The starting design was a 79-residue minibinder directed against a bacterial DUF4440 domain-containing protein. All structures and binding outcomes described here were computed, not measured.

Target sequence: MKRRGLLMGLMLAAGLAQAAPPAELLAQLKAQSDVWDQAIVRRDRAAIEANMADDFRQIDGRGNVETKASFVEGLVSPDLVIDPYTVEDFEVRVYGDTALLSGRTRMTGRYQGQAFKSHYRYIDIYVKRGGAWKIVSVQISRIPEP

Starting design: SRYKRKIVKVDDGLYEVSEYDKDTGEETASLRASYEEFDLEELQEYADSIEDPEEAERIRRLIKSLDRFFRFVDGDDDE

A model of the two together, with the target as the first chain:
Amino acid sequence: MKRRGLLMGLMLAAGLAQAAPPAELLAQLKAQSDVWDQAIVRRDRAAIEANMADDFRQIDGRGNVETKASFVEGLVSPDLVIDPYTVEDFEVRVYGDTALLSGRTRMTGRYQGQAFKSHYRYIDIYVKRGGAWKIVSVQISRIPEP
Amino acid sequence: SRYKRKIVKVDDGLYEVSEYDKDTGEETASLRASYEEFDLEELQEYADSIEDPEEAERIRRLIKSLDRFFRFVDGDDDE
Repeated sequence: MKRRGLLMGLMLAAGLAQAAPPAELLAQLKAQSDVWDQAIVRRDRAAIEANMADDFRQIDGRGNVETKASFVEGLVSPDLVIDPYTVEDFEVRVYGDTALLSGRTRMTGRYQGQAFKSHYRYIDIYVKRGGAWKIVSVQISRIPEP
Repeated sequence: SRYKRKIVKVDDGLYEVSEYDKDTGEETASLRASYEEFDLEELQEYADSIEDPEEAERIRRLIKSLDRFFRFVDGDDDE
């Protein structure tokens, strides 16, 4: 039978392989993402919000949807401590004025006195509006530990 | 706020949230939940079944704390 549609699956993968974005844009988006991560660890509300679109929302690892206001209020809560973290497997894909930034994070911290560890893969969606890239969406997928 | 909440791991995948009056140190409510069995809708229905509105509200606050905490806890308690 046909697994030619699966050659088309390969063609679909090739169709996803667009002309590489300029290296400067990739570096810019990486730096912007890093600045946002650092602002989150510092609980710097102004810096956190400056990266975010007003219509931002997050879908968390359990499927809950958060608005910008709810997401920011959680991040700056004195009940939450996030330890400095790094991103592994970072990748940027650009489609015109939309960029998909993905990565993998092993986060640790405390919430209301209880330590937590988290391992997740994320996709951050940025859109360029009026010459500025802002994050419009985050989705988290949990990575189970062996 | 006048109240403080704390979460403690009491066994693998099992957590207890307690609320305390900051002034007296008195525990005013507590709730235990399993990470793997956490069901927000079921817990909210439980809270809705409580006749005393002050007690129901205390339980709702504890549910909210666990709900937020479980957004951070992935994988580490599964094995």

The binder's first strand met a target loop, where binder I7 lay against Y111, Q112 and Q114 and formed a backbone hydrogen bond with Q112. Its second helix supplied much of the remaining interface. Binder R68, F69 and F72 covered a largely hydrophobic patch around target L80, Y111 and F116, while binder R71 formed salt bridges with target D60 and E66, and binder D74 with target R142. Each round below altered the reference, meaning the best design up to that point.

## Round 1

Changing F to H at position 70, in the second helix, was predicted to diminish binding. H70 kept the backbone hydrogen bond to target R142 and added one to R62, but binder F69 lost contact with target F116. That lost aromatic packing may have outweighed the polar gain.

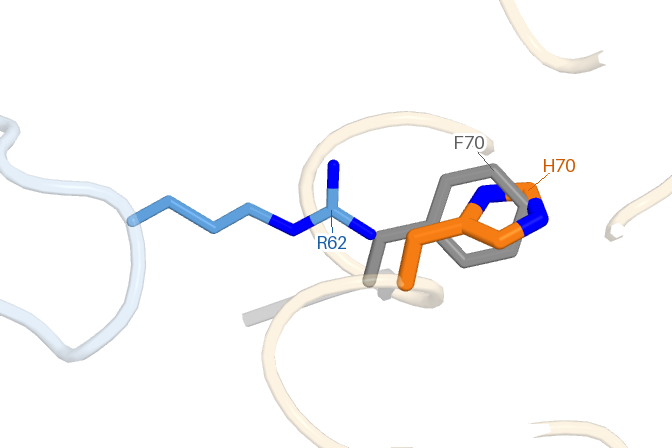
F to H at position 70 near target R62, with the old side chain in gray, the new one in orange and target residues in blue. The close-ups each come from a single predicted structure, whose polar contacts are dashed; the text goes by what most predictions agree on, which may be fewer bonds.

## Round 2

With F to Q at position 72 and E to D at position 79, the design was expected to be a weaker binder. Binder Q72 still reached target F116 but lacked the phenylalanine's contact with L80 and backbone hydrogen bond to S118. Position 79, in the C-terminal tail, only grazed the target either way, so the polar amide on a hydrophobic patch was the likelier cause.

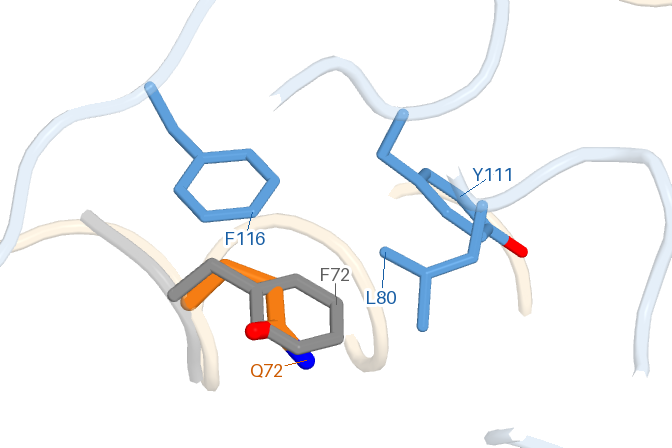
F to Q at position 72, with target L80, Y111 and F116.

## Round 3

This round combined K to Y at position 9, F to L at position 38, R to E at position 68 and G to N at position 75, and was predicted to diminish binding. Binder E68 added a hydrogen bond to target Y111, while the other changed positions behaved as before. Binder F69 lost target F116, however, and binder R71 shifted its packing from target D60 to E66. No single change could be blamed.

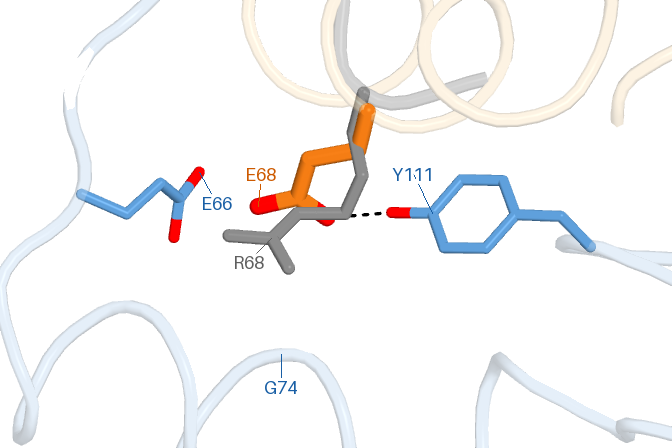
R to E at position 68, with target E66, G74 and Y111.

## Round 4

Together, K to Q at position 6, D to P at position 77, D to A at position 78 and E to Q at position 79 were predicted to boost binding. The pose shifted, and binder D74 gained a salt bridge with target R62. Binder P77 now brushed target L75 and I82, although A78 and Q79 made no lasting contact and Q6 remained peripheral. Removing acidic side chains may have let the tail approach a nonpolar surface. This design became the reference.

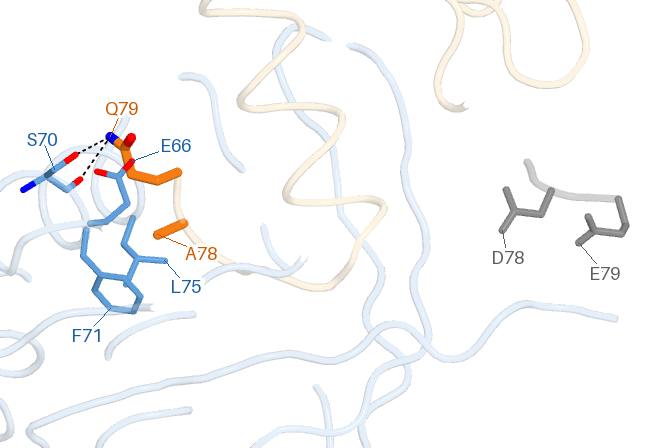
E to Q at position 79 and D to A at position 78 near target E66, S70, F71 and L75, with the old binder overlaid on the new pose.

## Round 5

A design carrying I to R at position 7, Y to I at position 35, F to L at position 38 and R to D at position 68 was expected to be a much weaker binder. It could not be placed reliably on the target, leaving no new contacts to interpret. The changes had removed binder I7 and R68, both of which lay on target Y111, and binder Y35, a loop residue that engaged target R62 and R142.

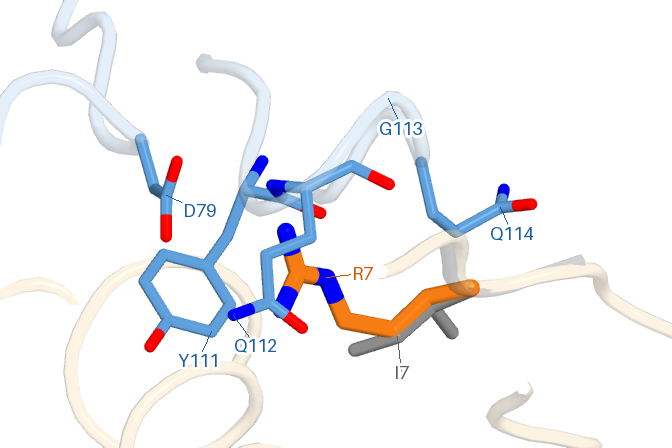
I to R at position 7, overlaid on the earlier design's pose near target Y111, Q112 and Q114.

## Round 6

The single change D to Y at position 76 was predicted to boost binding. The aspartate had only hydrogen-bonded to target Q58. The tyrosine rested against target Q58, E66 and F71 and hydrogen-bonded to the F71 backbone, while binder P77 settled onto target I82. A ring with a polar tip probably suited this mixed surface better than a short acid did. The change was carried forward.

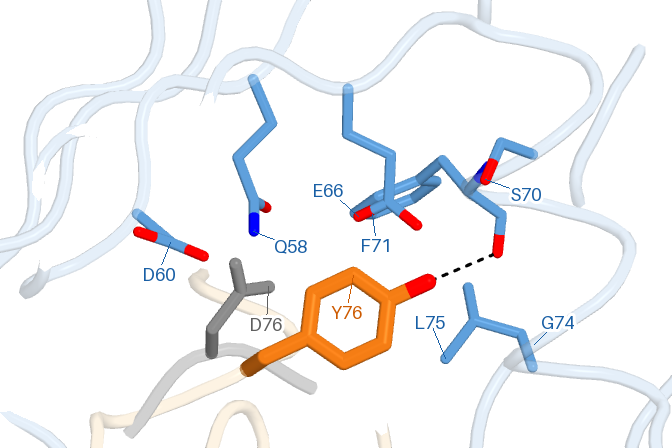
D to Y at position 76, with target Q58, E66 and F71.

## Round 7

Binding was predicted to diminish sharply with D to Y at position 74, Y to E at position 76, P to V at position 77 and Q to Y at position 79. Binder Y74 lost the salt bridge to target R62, which E76 took over at the expense of the tyrosine's contacts. Binder V77 barely met the target, whereas Y79 occupied much of the proline's former site at target L75 and I82. The rearranged tail apparently could not replace what it had given up.

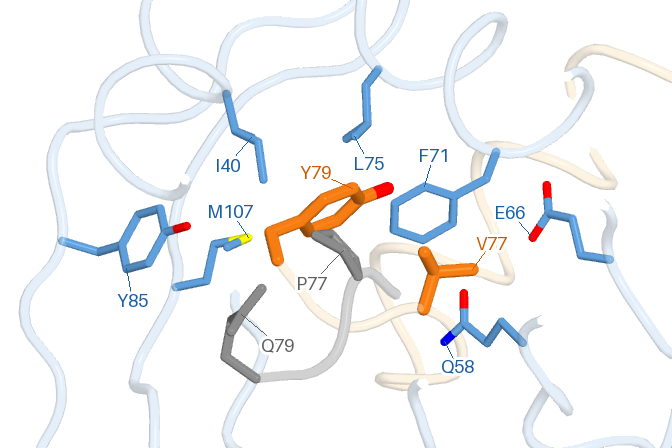
Q to Y at position 79 and P to V at position 77 near target I40, F71, L75 and M107, with the old binder overlaid on the new pose.

## Round 8

Changing Q to E at position 6, R to A at position 71, D to H at position 74 and A to Q at position 78 gave what was expected to be a weaker binder. The pose shifted, and the salt bridges from binder 71 to target D60 and E66 and from binder 74 to target R62 disappeared. Binder Q78 also left the site that alanine had occupied against target Y120, Y122 and I140. A new bridge from binder D67 to target R62 seemingly did not compensate.

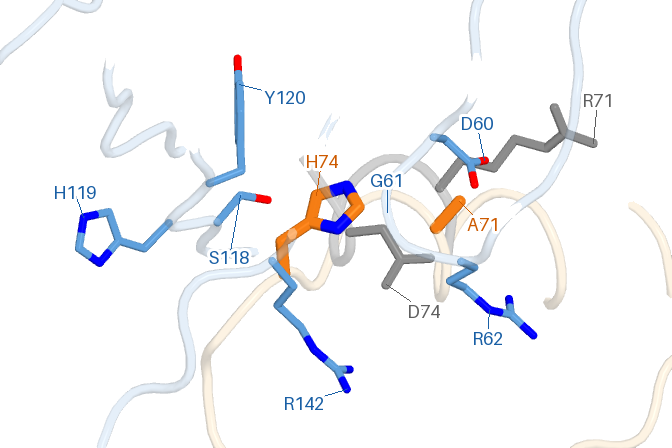
D to H at position 74 and R to A at position 71, with target D60, G61, R62 and R142.

## Round 9

On its own, R to F at position 68 was predicted to diminish binding greatly. The arginine had lain against target G74 and Y111, whereas the phenylalanine contacted L80, Y111 and F116 in a different pose. Binder F72 used those same target residues in the reference, suggesting that the two rings competed for one patch.

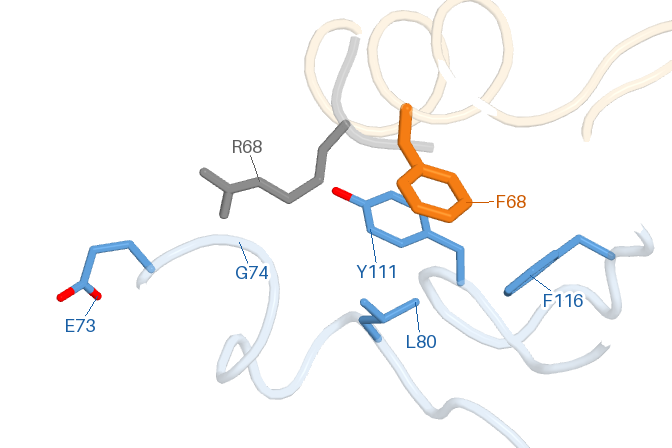
R to F at position 68, with target G74, L80, Y111 and F116.

## Round 10

The combination of R to K at position 5, Y to R at position 15, R to K at position 68 and R to E at position 71 was expected to be a far weaker binder. Binder E71 put a negative charge beside target D60 and E66, probably turning attraction into repulsion. Binder R15 also largely lost the tyrosine's contact with target Q114. New contacts, including binder K68 with target E66 and binder K5 with target Q112, apparently fell short.

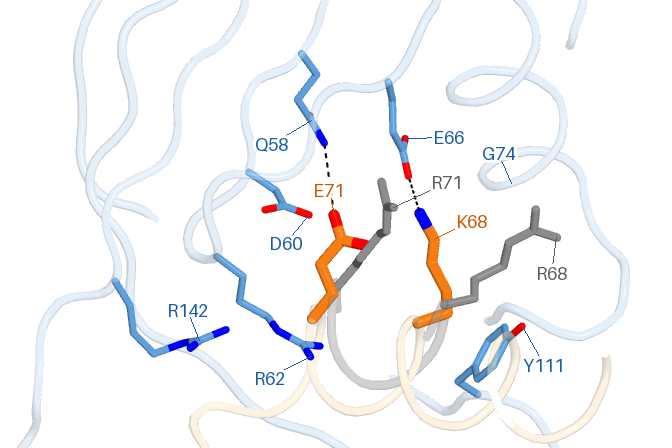
R to E at position 71 and R to K at position 68, with target D60, E66 and Y111.

## Round 11

K to I at position 9, Y to V at position 15, K to R at position 64 and A to E at position 78 were jointly predicted to diminish binding severely. No trustworthy pose emerged, so the cause remained uncertain. Glutamate would plausibly fit poorly where binder A78 had nestled against target Y120, Y122 and I140, and valine might not reach target Q114 as binder Y15 had.

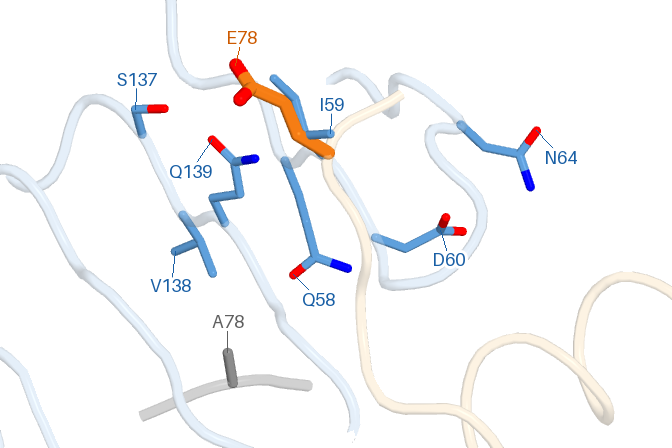
A to E at position 78, overlaid on the earlier design's pose near target Q58, D60 and V138.

## Round 12

Pairing F to Q at position 72 with D to E at position 74 yielded a design expected to be a much weaker binder. Binder Q72 retained target L80, F116 and the backbone bond to S118, but lost Y111. Binder E74 failed to keep the salt bridge to target R62, suggesting that side-chain length mattered as well as charge. Either change could have contributed.

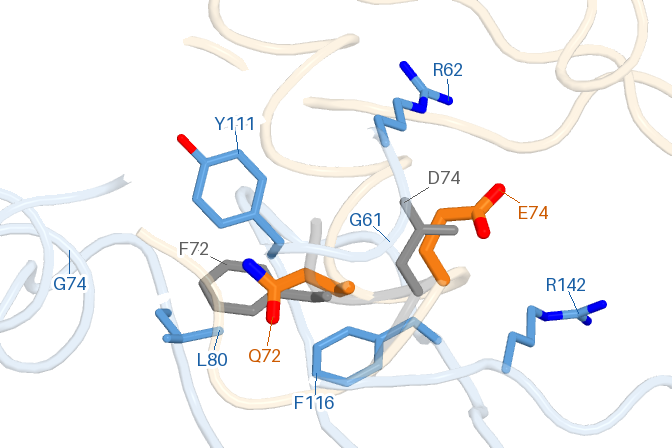
F to Q at position 72 and D to E at position 74, with target R62, L80, Y111 and F116.

## Round 13

Reverting P to D at position 77 was predicted to diminish binding. The proline had sat against target F71, L75 and I82, with a backbone hydrogen bond to Y120. The aspartate made no persistent contact, and binder Q79 lost target W36. This isolated change supported the value of proline, probably as a rigid, nonpolar residue that held the tail in place.

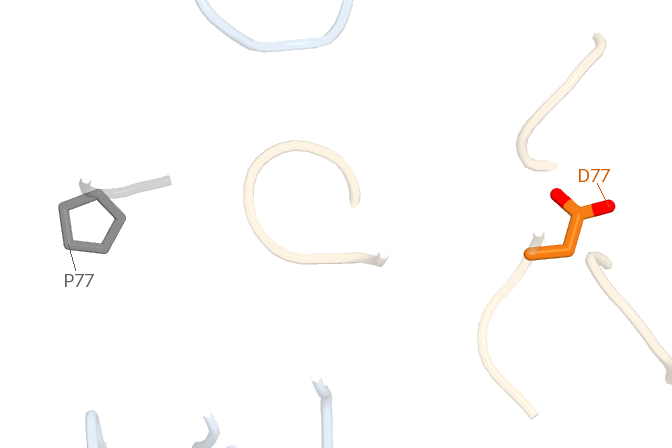
P to D at position 77, with the old binder overlaid on the new pose and no target residue close enough to draw.

## Round 14

With R to F at position 68 and F to L at position 72, the design was expected to be a stronger binder. Binder L72 preserved the phenylalanine's contacts with target L80, Y111, F116 and S118, while binder F68 kept target G74 and Y111 and added L80. Round 9 differed only in retaining F72, so the smaller leucine probably made room for the new ring. Leucine was not tested alone. Both changes entered the reference.

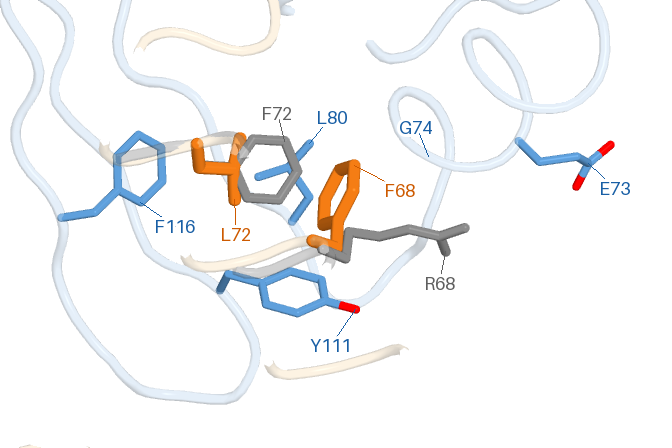
F to L at position 72 and R to F at position 68, with target G74, L80, Y111 and F116.

## Round 15

Changing F to A at position 38, F to Y at position 70, Y to R at position 76 and A to V at position 78 was predicted to diminish binding. None of the new residues held a stable contact, and binder P77 lost target L75 and M107. Positions 38 and 70 had only skimmed target R62, so the loss of the tail's contacts was the likelier explanation.

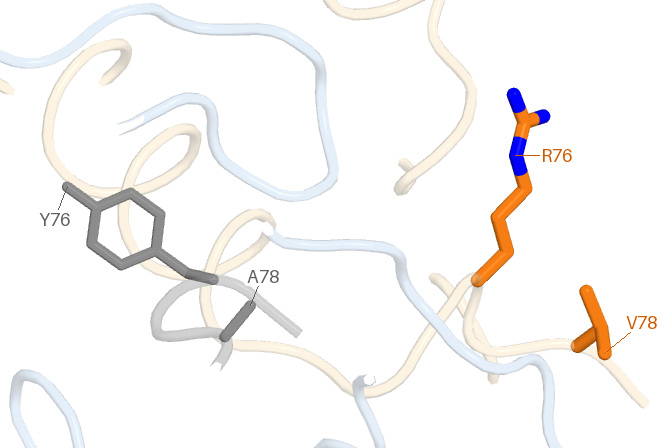
Y to R at position 76 and A to V at position 78, with the old binder overlaid on the new pose and no target residue close enough to draw.

## Round 16

R to Y at position 5, I to R at position 7, F to Q at position 38 and A to G at position 78 were together predicted to diminish binding markedly. Binder R7 made new hydrogen bonds to the target loop but lost the backbone pairing with Q112, and binder K9 and Y15 let go of target Q114. Binder G78, lacking alanine's methyl group, only grazed target Y122 and I140. Both ends of the interface thus appeared to loosen, despite a salt bridge from binder D74 to target R142.

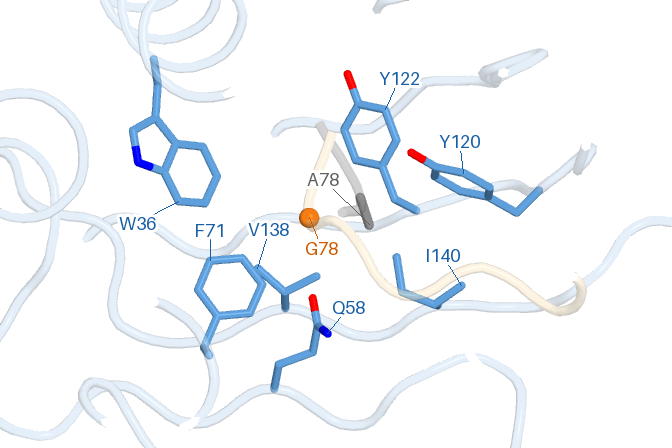
A to G at position 78, with target W36, Y120, Y122 and I140.

## The final design and the target's preferences

The best design was that of round 14, which carried the changes from rounds 4, 6 and 14. It was expected to be a far stronger binder than the starting design, and its interface was modelled with confidence.

Final design: SRYKRQIVKVDDGLYEVSEYDKDTGEETASLRASYEEFDLEELQEYADSIEDPEEAERIRRLIKSLDFFFRLVDGYPAQ

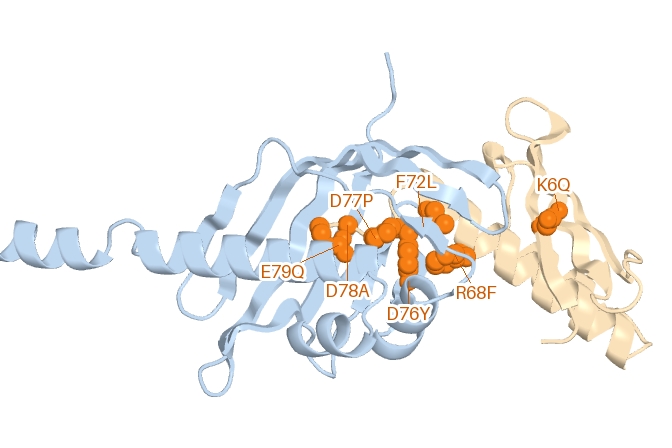
The whole final complex, with the target in pale blue, the binder in pale orange and side chains that differ from the start as orange spheres.

The predictions favored hydrophobic side chains of compatible size over target L80, Y111 and F116, supplied by binder F68, F69 and L72. Beside them, binder I7, K9 and Y15 held the target at Q112 and Q114. The favored charges were arginine at binder 71, facing target D60 and E66, and aspartate at binder 74, facing target R62 alongside binder Y35.

In the tail, the predictions favored an uncharged sequence: binder Y76 against target Q58, E66 and F71, binder P77 against target L75, I82 and M107, a small A78 against target Y122 and I140, and binder Q79 against target W36, D37 and I40. Single changes supported Y76 and P77 directly, whereas most other preferences were inferred from combined changes. The features to avoid, by these predictions, were acidic residues in this part of the tail or at position 71, arginine at 7, glutamine at 72, and phenylalanine at both 68 and 72.